# Design review: a nanobody against a Parastrongyloides trichosuri EGF-like domain-containing protein

Target, the EGF-like domain-containing protein (possibly one domain of it): KCVCPSGFIGWNCSENPISFDDCKGGFYEVKKKKKEIKYYLLANNYYCAYKLKAHNGKRICIKIFNDTYTFAKEYPCVPNNGIQIKFQKEKGATGLCICKRRNYDFYVRTEDEEAVIIIQVPYAPAKIHFSFWELKNSCGDLKD

Starting nanobody: EVQLVESGGGLVQAGGSLRLSCVASGIDISNNLMAWYRQPPGNERDWVATIFKSRTFYADSVKGRFTVSRDNAKNTLYLQMNSLEPEDTATYYCWDEPNDIWGQGTLVTVSS

Here is the predicted structure of the unmutated complex.
């Protein structure tokens, strides 16, 4: 089965996959004003993807809240079981994989104007909680 | 003081049934995402079942045998376990996701 590197489907990798719960996945324009997504993904075999695009080559800040995690703890945290953040210029590359609840939030700065957040949780539900906005000088504690 | 207290565990023969209870005090669990986890001896705690509002979800290993439910009037979460197998032997924990609160657990042992 052909799989798009962006986590979307269709001949041009622009279609959001069908999910059993409406996670409001799809394409998001990234602006200076922060946008926040918080959602429980409650069905087994759940898939959701968010494609983020900023304007004029601007880079993106993504804040991942401490309560972004999958409920199943025994399975490996890999791209097809967990929450993946594709922040690199090369979107075919494996991004950051997140599965466990933490006691801290963290920030991801993209290398270009695009990011993809992919959730594949075939074994148990998940909670997603992240925000995104246009990079100005830094993303929280991250500076270049 | 906020507490979740599990009860109903014990020794049961394979093929048997048990009902676990999780009584919440100090919080109202009526609209919270609640879950059951289990920790087999020598293993990590793993997800079993979730209830959120009226919707329920189950791990593949228990689907069709276990049922999670909630009685809002009693502020109590239940896990009905049928067709028990030795592999179900574990300490079972209830969990209140929004507040990240766990009970102390109740031991279920399924024999021969």
């Amino acid at each position: 089965k052909c799989v798009c590197p962006s986590g979307f489907i269709g001949w041009n990798c622009s279609e959001n996959p069908i999910s059993f719960d409406d996670c409001k996945g799809g394409f998001y324009e990234v602006k200076k004003k922060k946008k926040e997504i918080k959602y429980y993904l409650l069905a087994n075999n759940y898939y959701c993807a968010y494609k983020l695009k900023a304007h004029n080559g601007k880079r993106i800040c993504i804040k991942i809240f401490n309560d972004t995690y999958t409920f199943a703890k025994e399975y490996p945290c890999v791209p097809n079981n967990g929450i993946q953040i594709k922040f690199q210029k090369e979107k075919g590359a494996t991004g950051l994989c997140i599965c466990k609840r933490r006691n801290y939030d963290f920030y991801v700065r993209t290398e270009d104007e695009e990011a993809v957040i992919i959730i594949q949780v075939p074994y148990a539900p998940a909670k997603i909680h992240f925000s995104f906005w246009e990079l100005k000088n830094s993303c929280g504690d991250l500076k270049d | 003081e906020v507490q979740l207290v599990e009860s109903g565990g014990g020794l049961v023969q394979a093929g048997g049934s048990l009902r676990l209870s999780c009584v919440a005090s100090g919080i109202d669990i009526s609209n919270n995402l609640m879950a059951w986890y289990r920790q087999p001896p020598g293993n990590e705690r793993d997800w079993v079942a979730t209830i959120f509002k009226s919707r329920t979800f189950y791990a593949d290993s228990v689907k069709g045998r276990f049922t999670v439910s909630r009685d809002n009037a009693k502020n109590t979460l239940y896990l009905q376990m049928n067709s028990l197998e030795p592999e179900d032997t574990a300490t079972y924990y209830c969990w209140d996701e929004p507040n990240d609160i766990w009970g102390q657990g109740t031991l279920v042992t399924v024999s021969s």

The site combined a hydrophobic patch (target Y40, L42, A43, Y69, F71, A124 and P125) with charged residues (target K73, E74, R101 and K127). Binder L33 in CDR1, framework W47, F52 and F57 in CDR2, and W95 in CDR3 covered the patch. Also in CDR3, E97 hydrogen-bonded to target Y40 and Y69 and formed salt bridges with R101 and K127, while binder D100 paired with target R101. Framework Y37 hydrogen-bonded to the backbone of target F71.

Numbering is sequential along each chain and follows no antibody scheme. All structures, and every judgment of a change's effect on binding, were computed rather than measured.

## F52->L/D100->N

In the predictions, F52->L/D100->N appeared to have little effect on binding. Leucine at binder position 52 still lay against target Y40 and L42. Asparagine at 100 stayed in contact with target R101 but gave up the salt bridge, suggesting that this charge pair was dispensable. The starting design remained the best design so far.

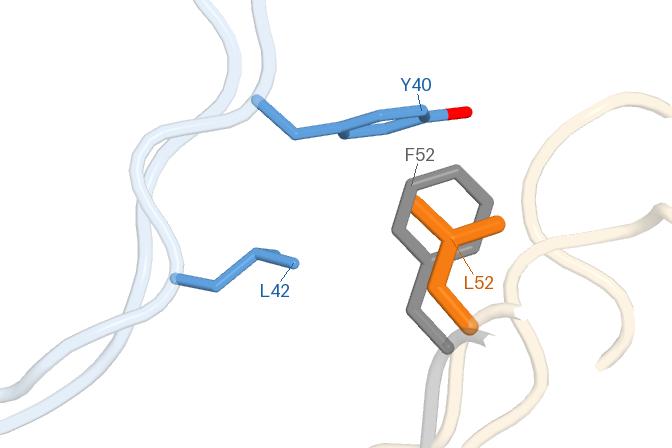
F52->L beside target Y40 and L42, with the old side chain in gray, the new one in orange and target residues in blue. Here and below, any dashes link polar atoms that lie close in one sampled model; only those that persist from model to model count as bonds in the text.

## L33->F/E97->M

Introducing L33->F/E97->M brought a large decline in predicted binding. Binder L33 had rested on target Y40 and F71, and E97 had made hydrogen bonds and salt bridges that methionine could not reproduce. The mutant could not be placed reliably on the target. Losing those polar links was a plausible cause, but the pair did not separate the changes.

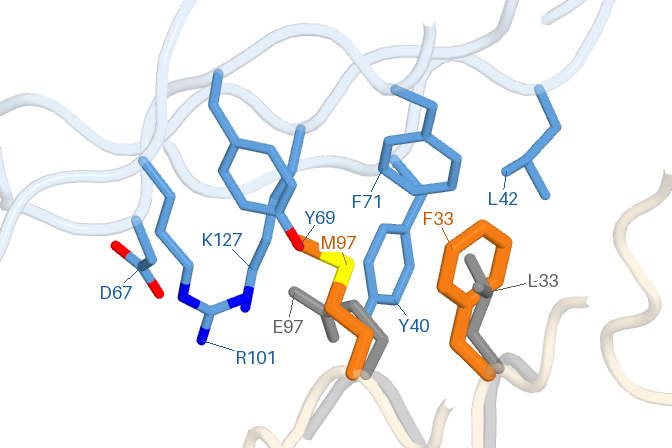
E97->M and L33->F laid onto the earlier design's pose, near target Y40, L42, Y69, F71, R101 and K127.

## R55->F/Y58->F

For R55->F/Y58->F, predicted binding was far lower, and no dependable binding mode emerged. These CDR2 residues had only grazed the target, R55 at D21 and Y58 at N44. Removing a positive charge near an aspartate may have mattered, but such faint contacts did not explain the size of the loss.

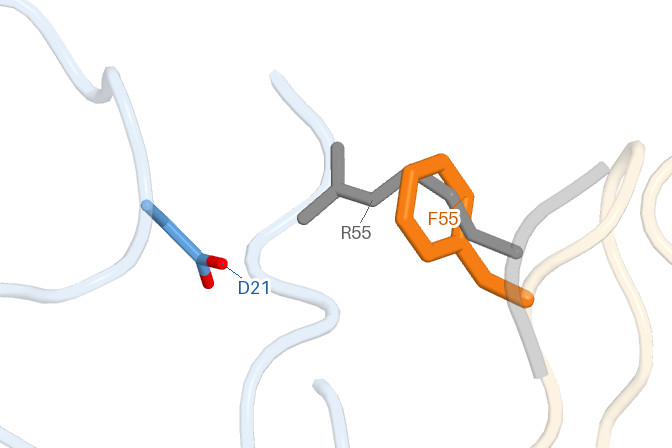
R55->F beside target D21.

## F52->S/Y58->F

F52->S/Y58->F appeared to impair modelled binding. Neither new residue kept a consistent contact with the target, although binder W102 picked up one with target K73. Serine was probably too small and polar to cover target Y40 and L42 as phenylalanine had, though its effect was not isolated.

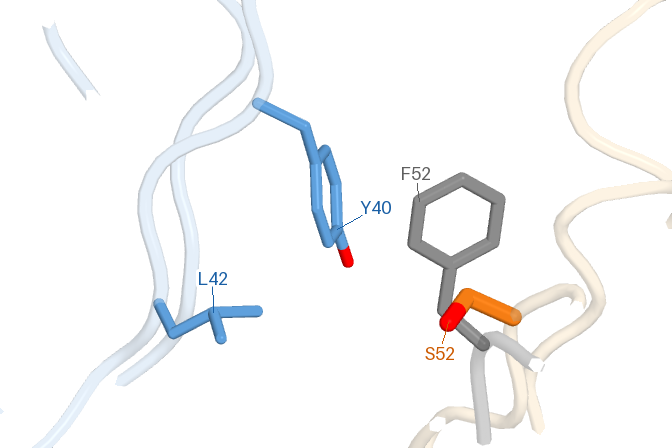
F52->S beside target Y40 and L42.

## R55->H/E97->Q

With R55->H/E97->Q came a steep decline in predicted binding, and the complex no longer took a trustworthy shape. Glutamine has about the reach of glutamate and can hydrogen-bond, but it cannot form salt bridges with target R101 and K127. That suggested a need for charge at binder position 97, though the loss of R55 may also have contributed.

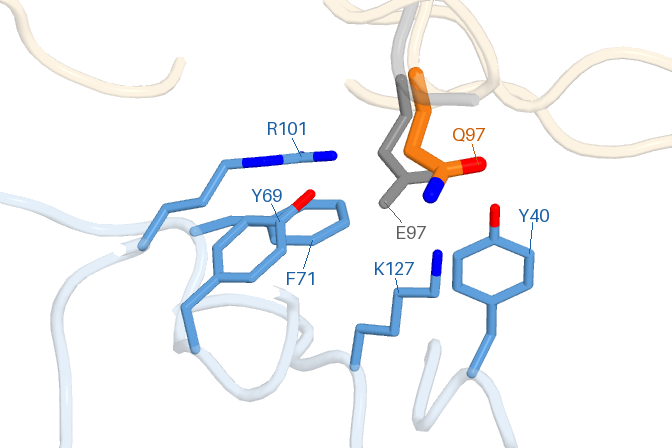
E97->Q laid onto the earlier design's pose, among target Y40, Y69, F71, R101 and K127.

## F57->K/E97->D

For F57->K/E97->D, computed binding was much lower, with no reliable placement of the nanobody. Lysine put a charge where binder F57 had covered target L42 and A43. Aspartate kept the charge at position 97 but shortened the side chain by a carbon. Either change could have done the damage.

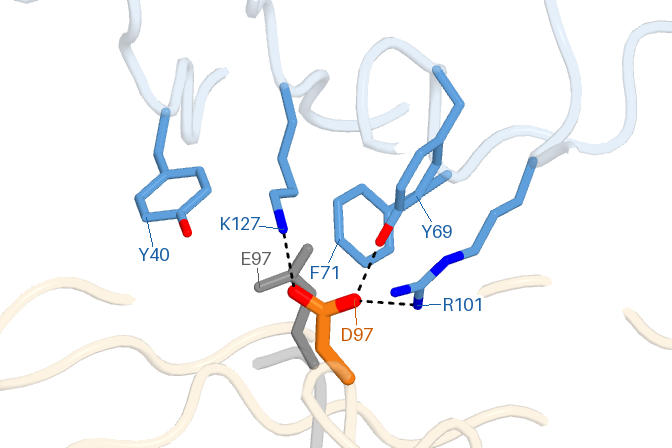
E97->D among target Y40, Y69, F71, R101 and K127.

## F57->K

On its own, F57->K appeared to impair predicted binding, though less severely than with E97->D. The binding mode was again uncertain. Target L42 and A43 offered a nonpolar surface, which probably suited an aromatic ring better than a flexible, charged side chain.

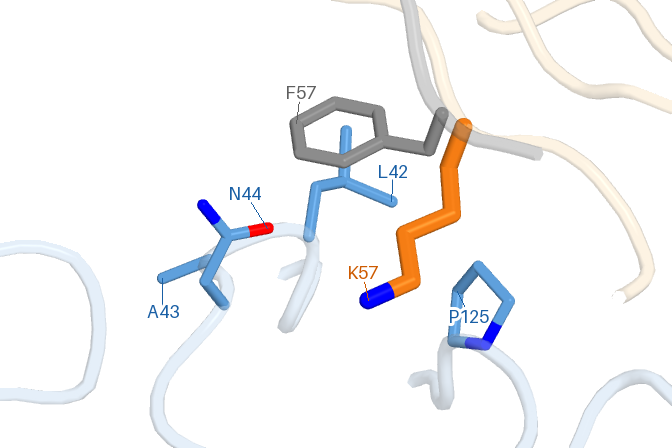
F57->K near target L42, A43, N44 and P125.

## P98->S/D100->Q

Introducing P98->S/D100->Q gave a decline in expected binding. In CDR3, serine lost proline's glancing contact with target Y40, and glutamine touched target R101 without a salt bridge. Binder Y37 also lost contact with target K73. Both of those last losses had been tolerated in F52->L/D100->N, so proline may have helped hold the loop in shape, though a poor fit of glutamine was also possible.

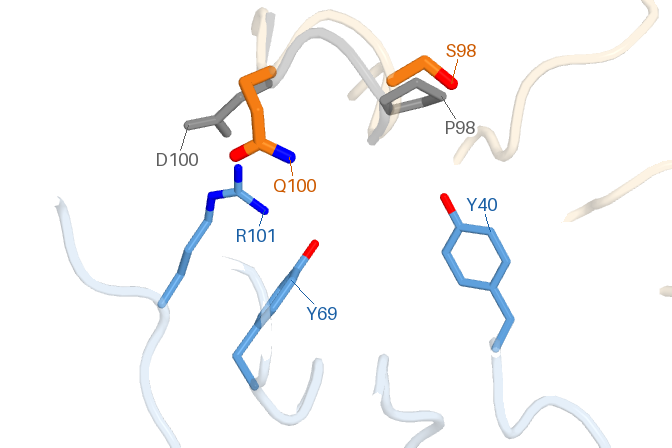
D100->Q and P98->S near target Y40, Y69 and R101.

## L33->M

For L33->M, predicted binding was essentially steady. The longer side chain kept the CDR1 contacts with target Y40 and F71 and also reached L42. The position evidently had room for another hydrophobic residue, but the extra contact brought no clear gain, and the change was not kept.

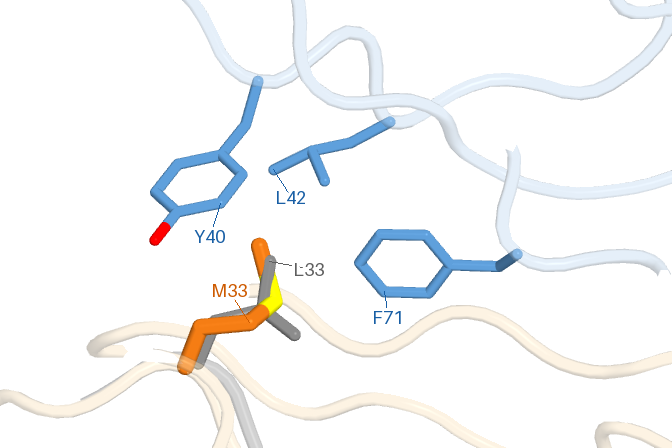
L33->M beside target Y40, L42 and F71.

## W95->R

W95->R appeared to impair modelled binding severely. The CDR3 tryptophan had lain against target Y69 and F71, and with arginine no credible complex formed. Trading a broad ring system for a charge probably removed important aromatic packing, and target R101 nearby may have added repulsion.

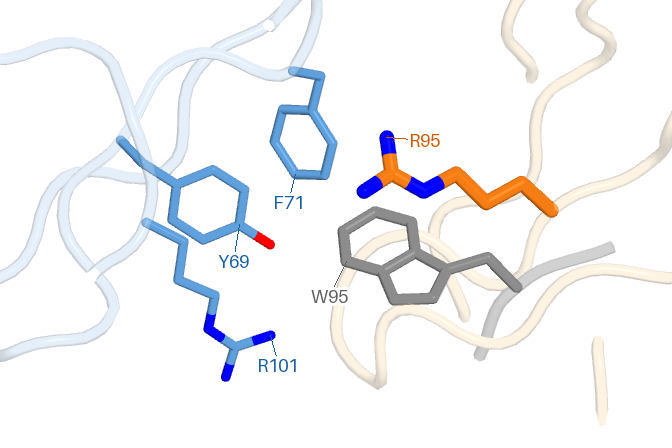
W95->R near target Y69, F71 and R101.

## F52->W/D100->G

Introducing F52->W/D100->G produced no real shift in predicted binding. Tryptophan still covered target Y40 and L42, while glycine let go of R101. Elsewhere, gains such as a hydrogen bond from binder D60 to target Y75 may have offset losses such as the one from binder Y37 to target F71. The starting design was still the best design so far.

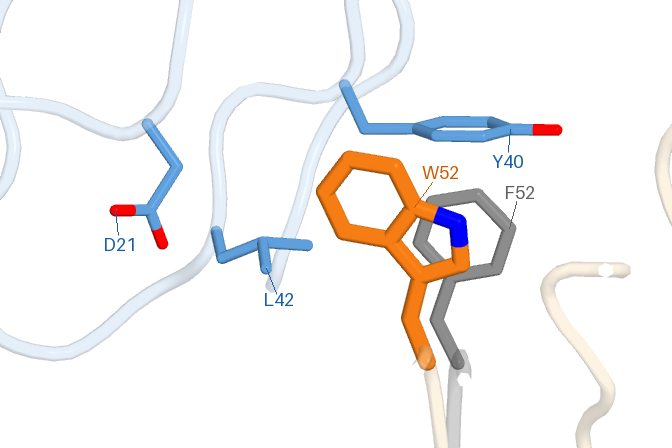
F52->W near target D21, Y40 and L42.

## F52->Y/Y58->F

For F52->Y/Y58->F, predicted binding was higher, and both changes were carried forward. Binder Y52 kept a ring against target Y40 and L42, and F58 made a backbone hydrogen bond to target N44. Binder W47 and W102 gained contacts with target N44 and K73, respectively.

This mutant differed from F52->S/Y58->F only at position 52, so tyrosine was clearly preferred to serine there, probably for its bulk. Neither change could be given sole credit for the gain over the start.

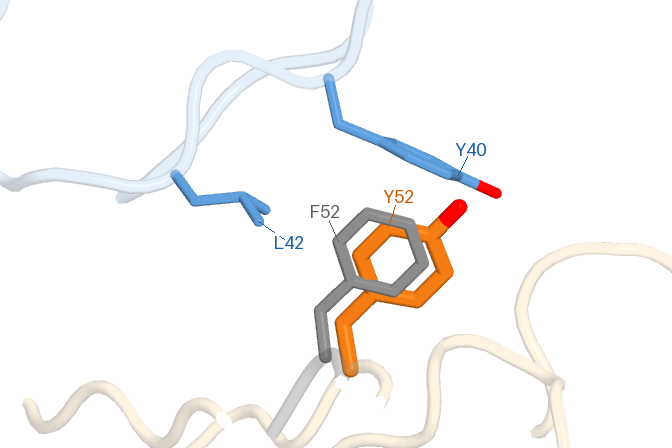
F52->Y beside target Y40 and L42.

## L33->F/T50->A

Against the new best design so far, L33->F/T50->A appeared to impair predicted binding greatly. The nanobody shifted on the site: F33 met target Y40 and L42 but not F71, and binder Y37 lost its hold on target F71 and K73. In CDR2, T50 had only brushed target F71 and P125, and alanine brushed L42 instead. Either the larger residue at 33 or the smaller one at 50 could have caused the movement.

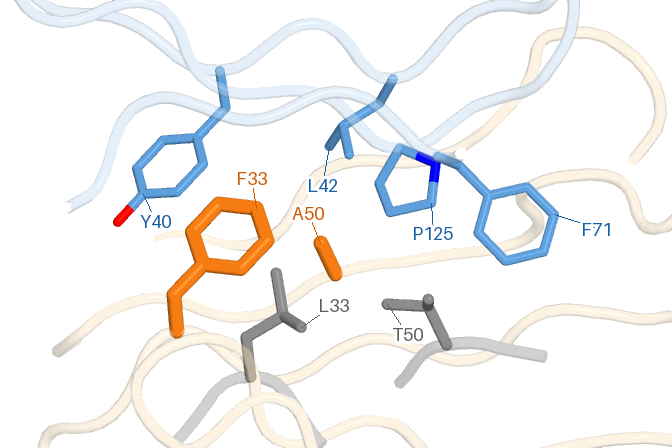
L33->F and T50->A near target Y40, L42, F71 and P125.

## F57->Y/F58->Y

Introducing F57->Y/F58->Y left computed binding about where it was, and neither change was kept. Binder Y57 covered target L42 and A43 as phenylalanine had. Restoring tyrosine at 58 reduced the backbone hydrogen bond with target N44 to a faint contact. That bond therefore seemed to matter little, unless Y57 compensated for it.

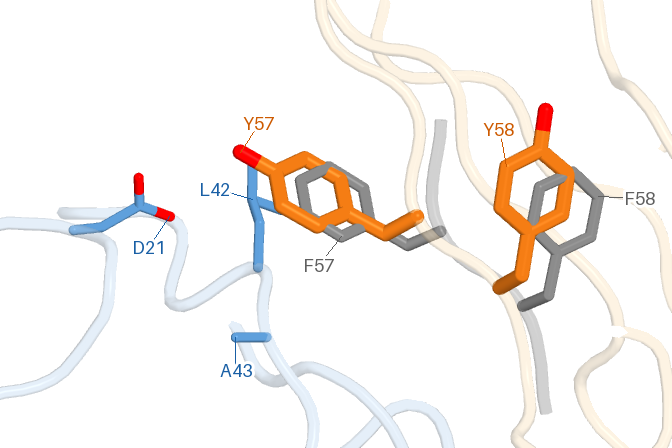
F57->Y and F58->Y near target D21, L42 and A43.

## L33->F

For L33->F alone, predicted binding was higher, and this mutant became the best design so far. The ring kept target Y40 and F71 and added L42 and P125, probably filling the patch more completely. In the binder framework, R45 gained a backbone hydrogen bond to target E74, while D46 lost its close approach to that like charge and hydrogen-bonded to target Y75.

This mutant differed from L33->F/T50->A only at position 50, which tied that large loss to T50->A, at least alongside F33.

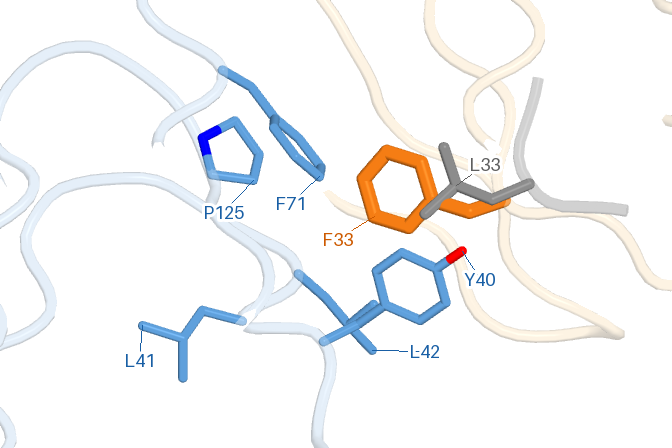
L33->F among target Y40, L41, L42, F71 and P125.

## E97->D

E97->D alone appeared to impair modelled binding drastically and was not kept. Glutamate had hydrogen-bonded to target Y40 and Y69, touched F71 and formed salt bridges with R101 and K127. With aspartate, the nanobody had no reliable position. Because the charge was preserved, the likely cause was a side chain too short to reach these partners together.

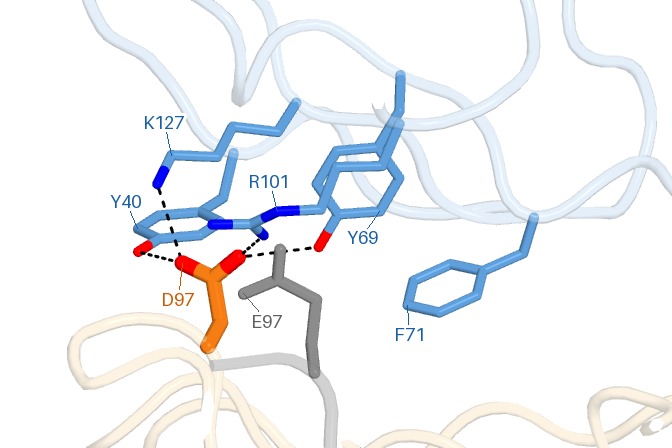
E97->D beside target Y40, Y69, F71, R101 and K127.

## L33->F/F52->Y/Y58->F: the final design

The best design overall: EVQLVESGGGLVQAGGSLRLSCVASGIDISNNFMAWYRQPPGNERDWVATIYKSRTFFADSVKGRFTVSRDNAKNTLYLQMNSLEPEDTATYYCWDEPNDIWGQGTLVTVSS

Its predicted binding was far better than that of the starting nanobody, although confidence in the modelled interface was only moderate.

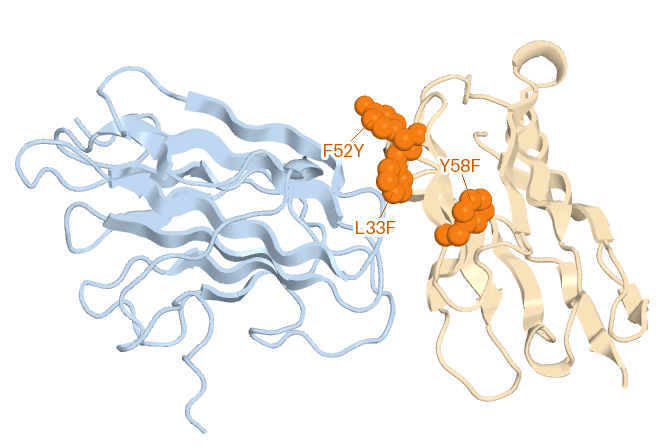
The whole final complex, with the target in pale blue, the binder in pale orange and the side chains of L33->F/F52->Y/Y58->F as orange spheres.

The predictions favored aromatic cover over the target's hydrophobic patch: phenylalanine at binder position 33, tryptophan at 95, and phenylalanine or tyrosine at 57. Position 52 seemed to need a bulky side chain against target Y40 and L42, and did best as tyrosine paired with F58. Binder Y37 and W47 also lined the interface but were never varied.

The favored polar anchor was glutamate at binder position 97, apparently for its length as well as its charge. Binder T50 was worth keeping too, and in the final model it hydrogen-bonded to the backbone of target L42. Binder position 100 did not appear to need a charge.

The predictions argued against any tested replacement of binder E97, a positive charge at 57 or 95, serine at 52, and alanine at 50 alongside F33. Binder R55 and P98 were changed only in pairs, but each of those mutants lost predicted binding, so leaving both in place was the safer choice.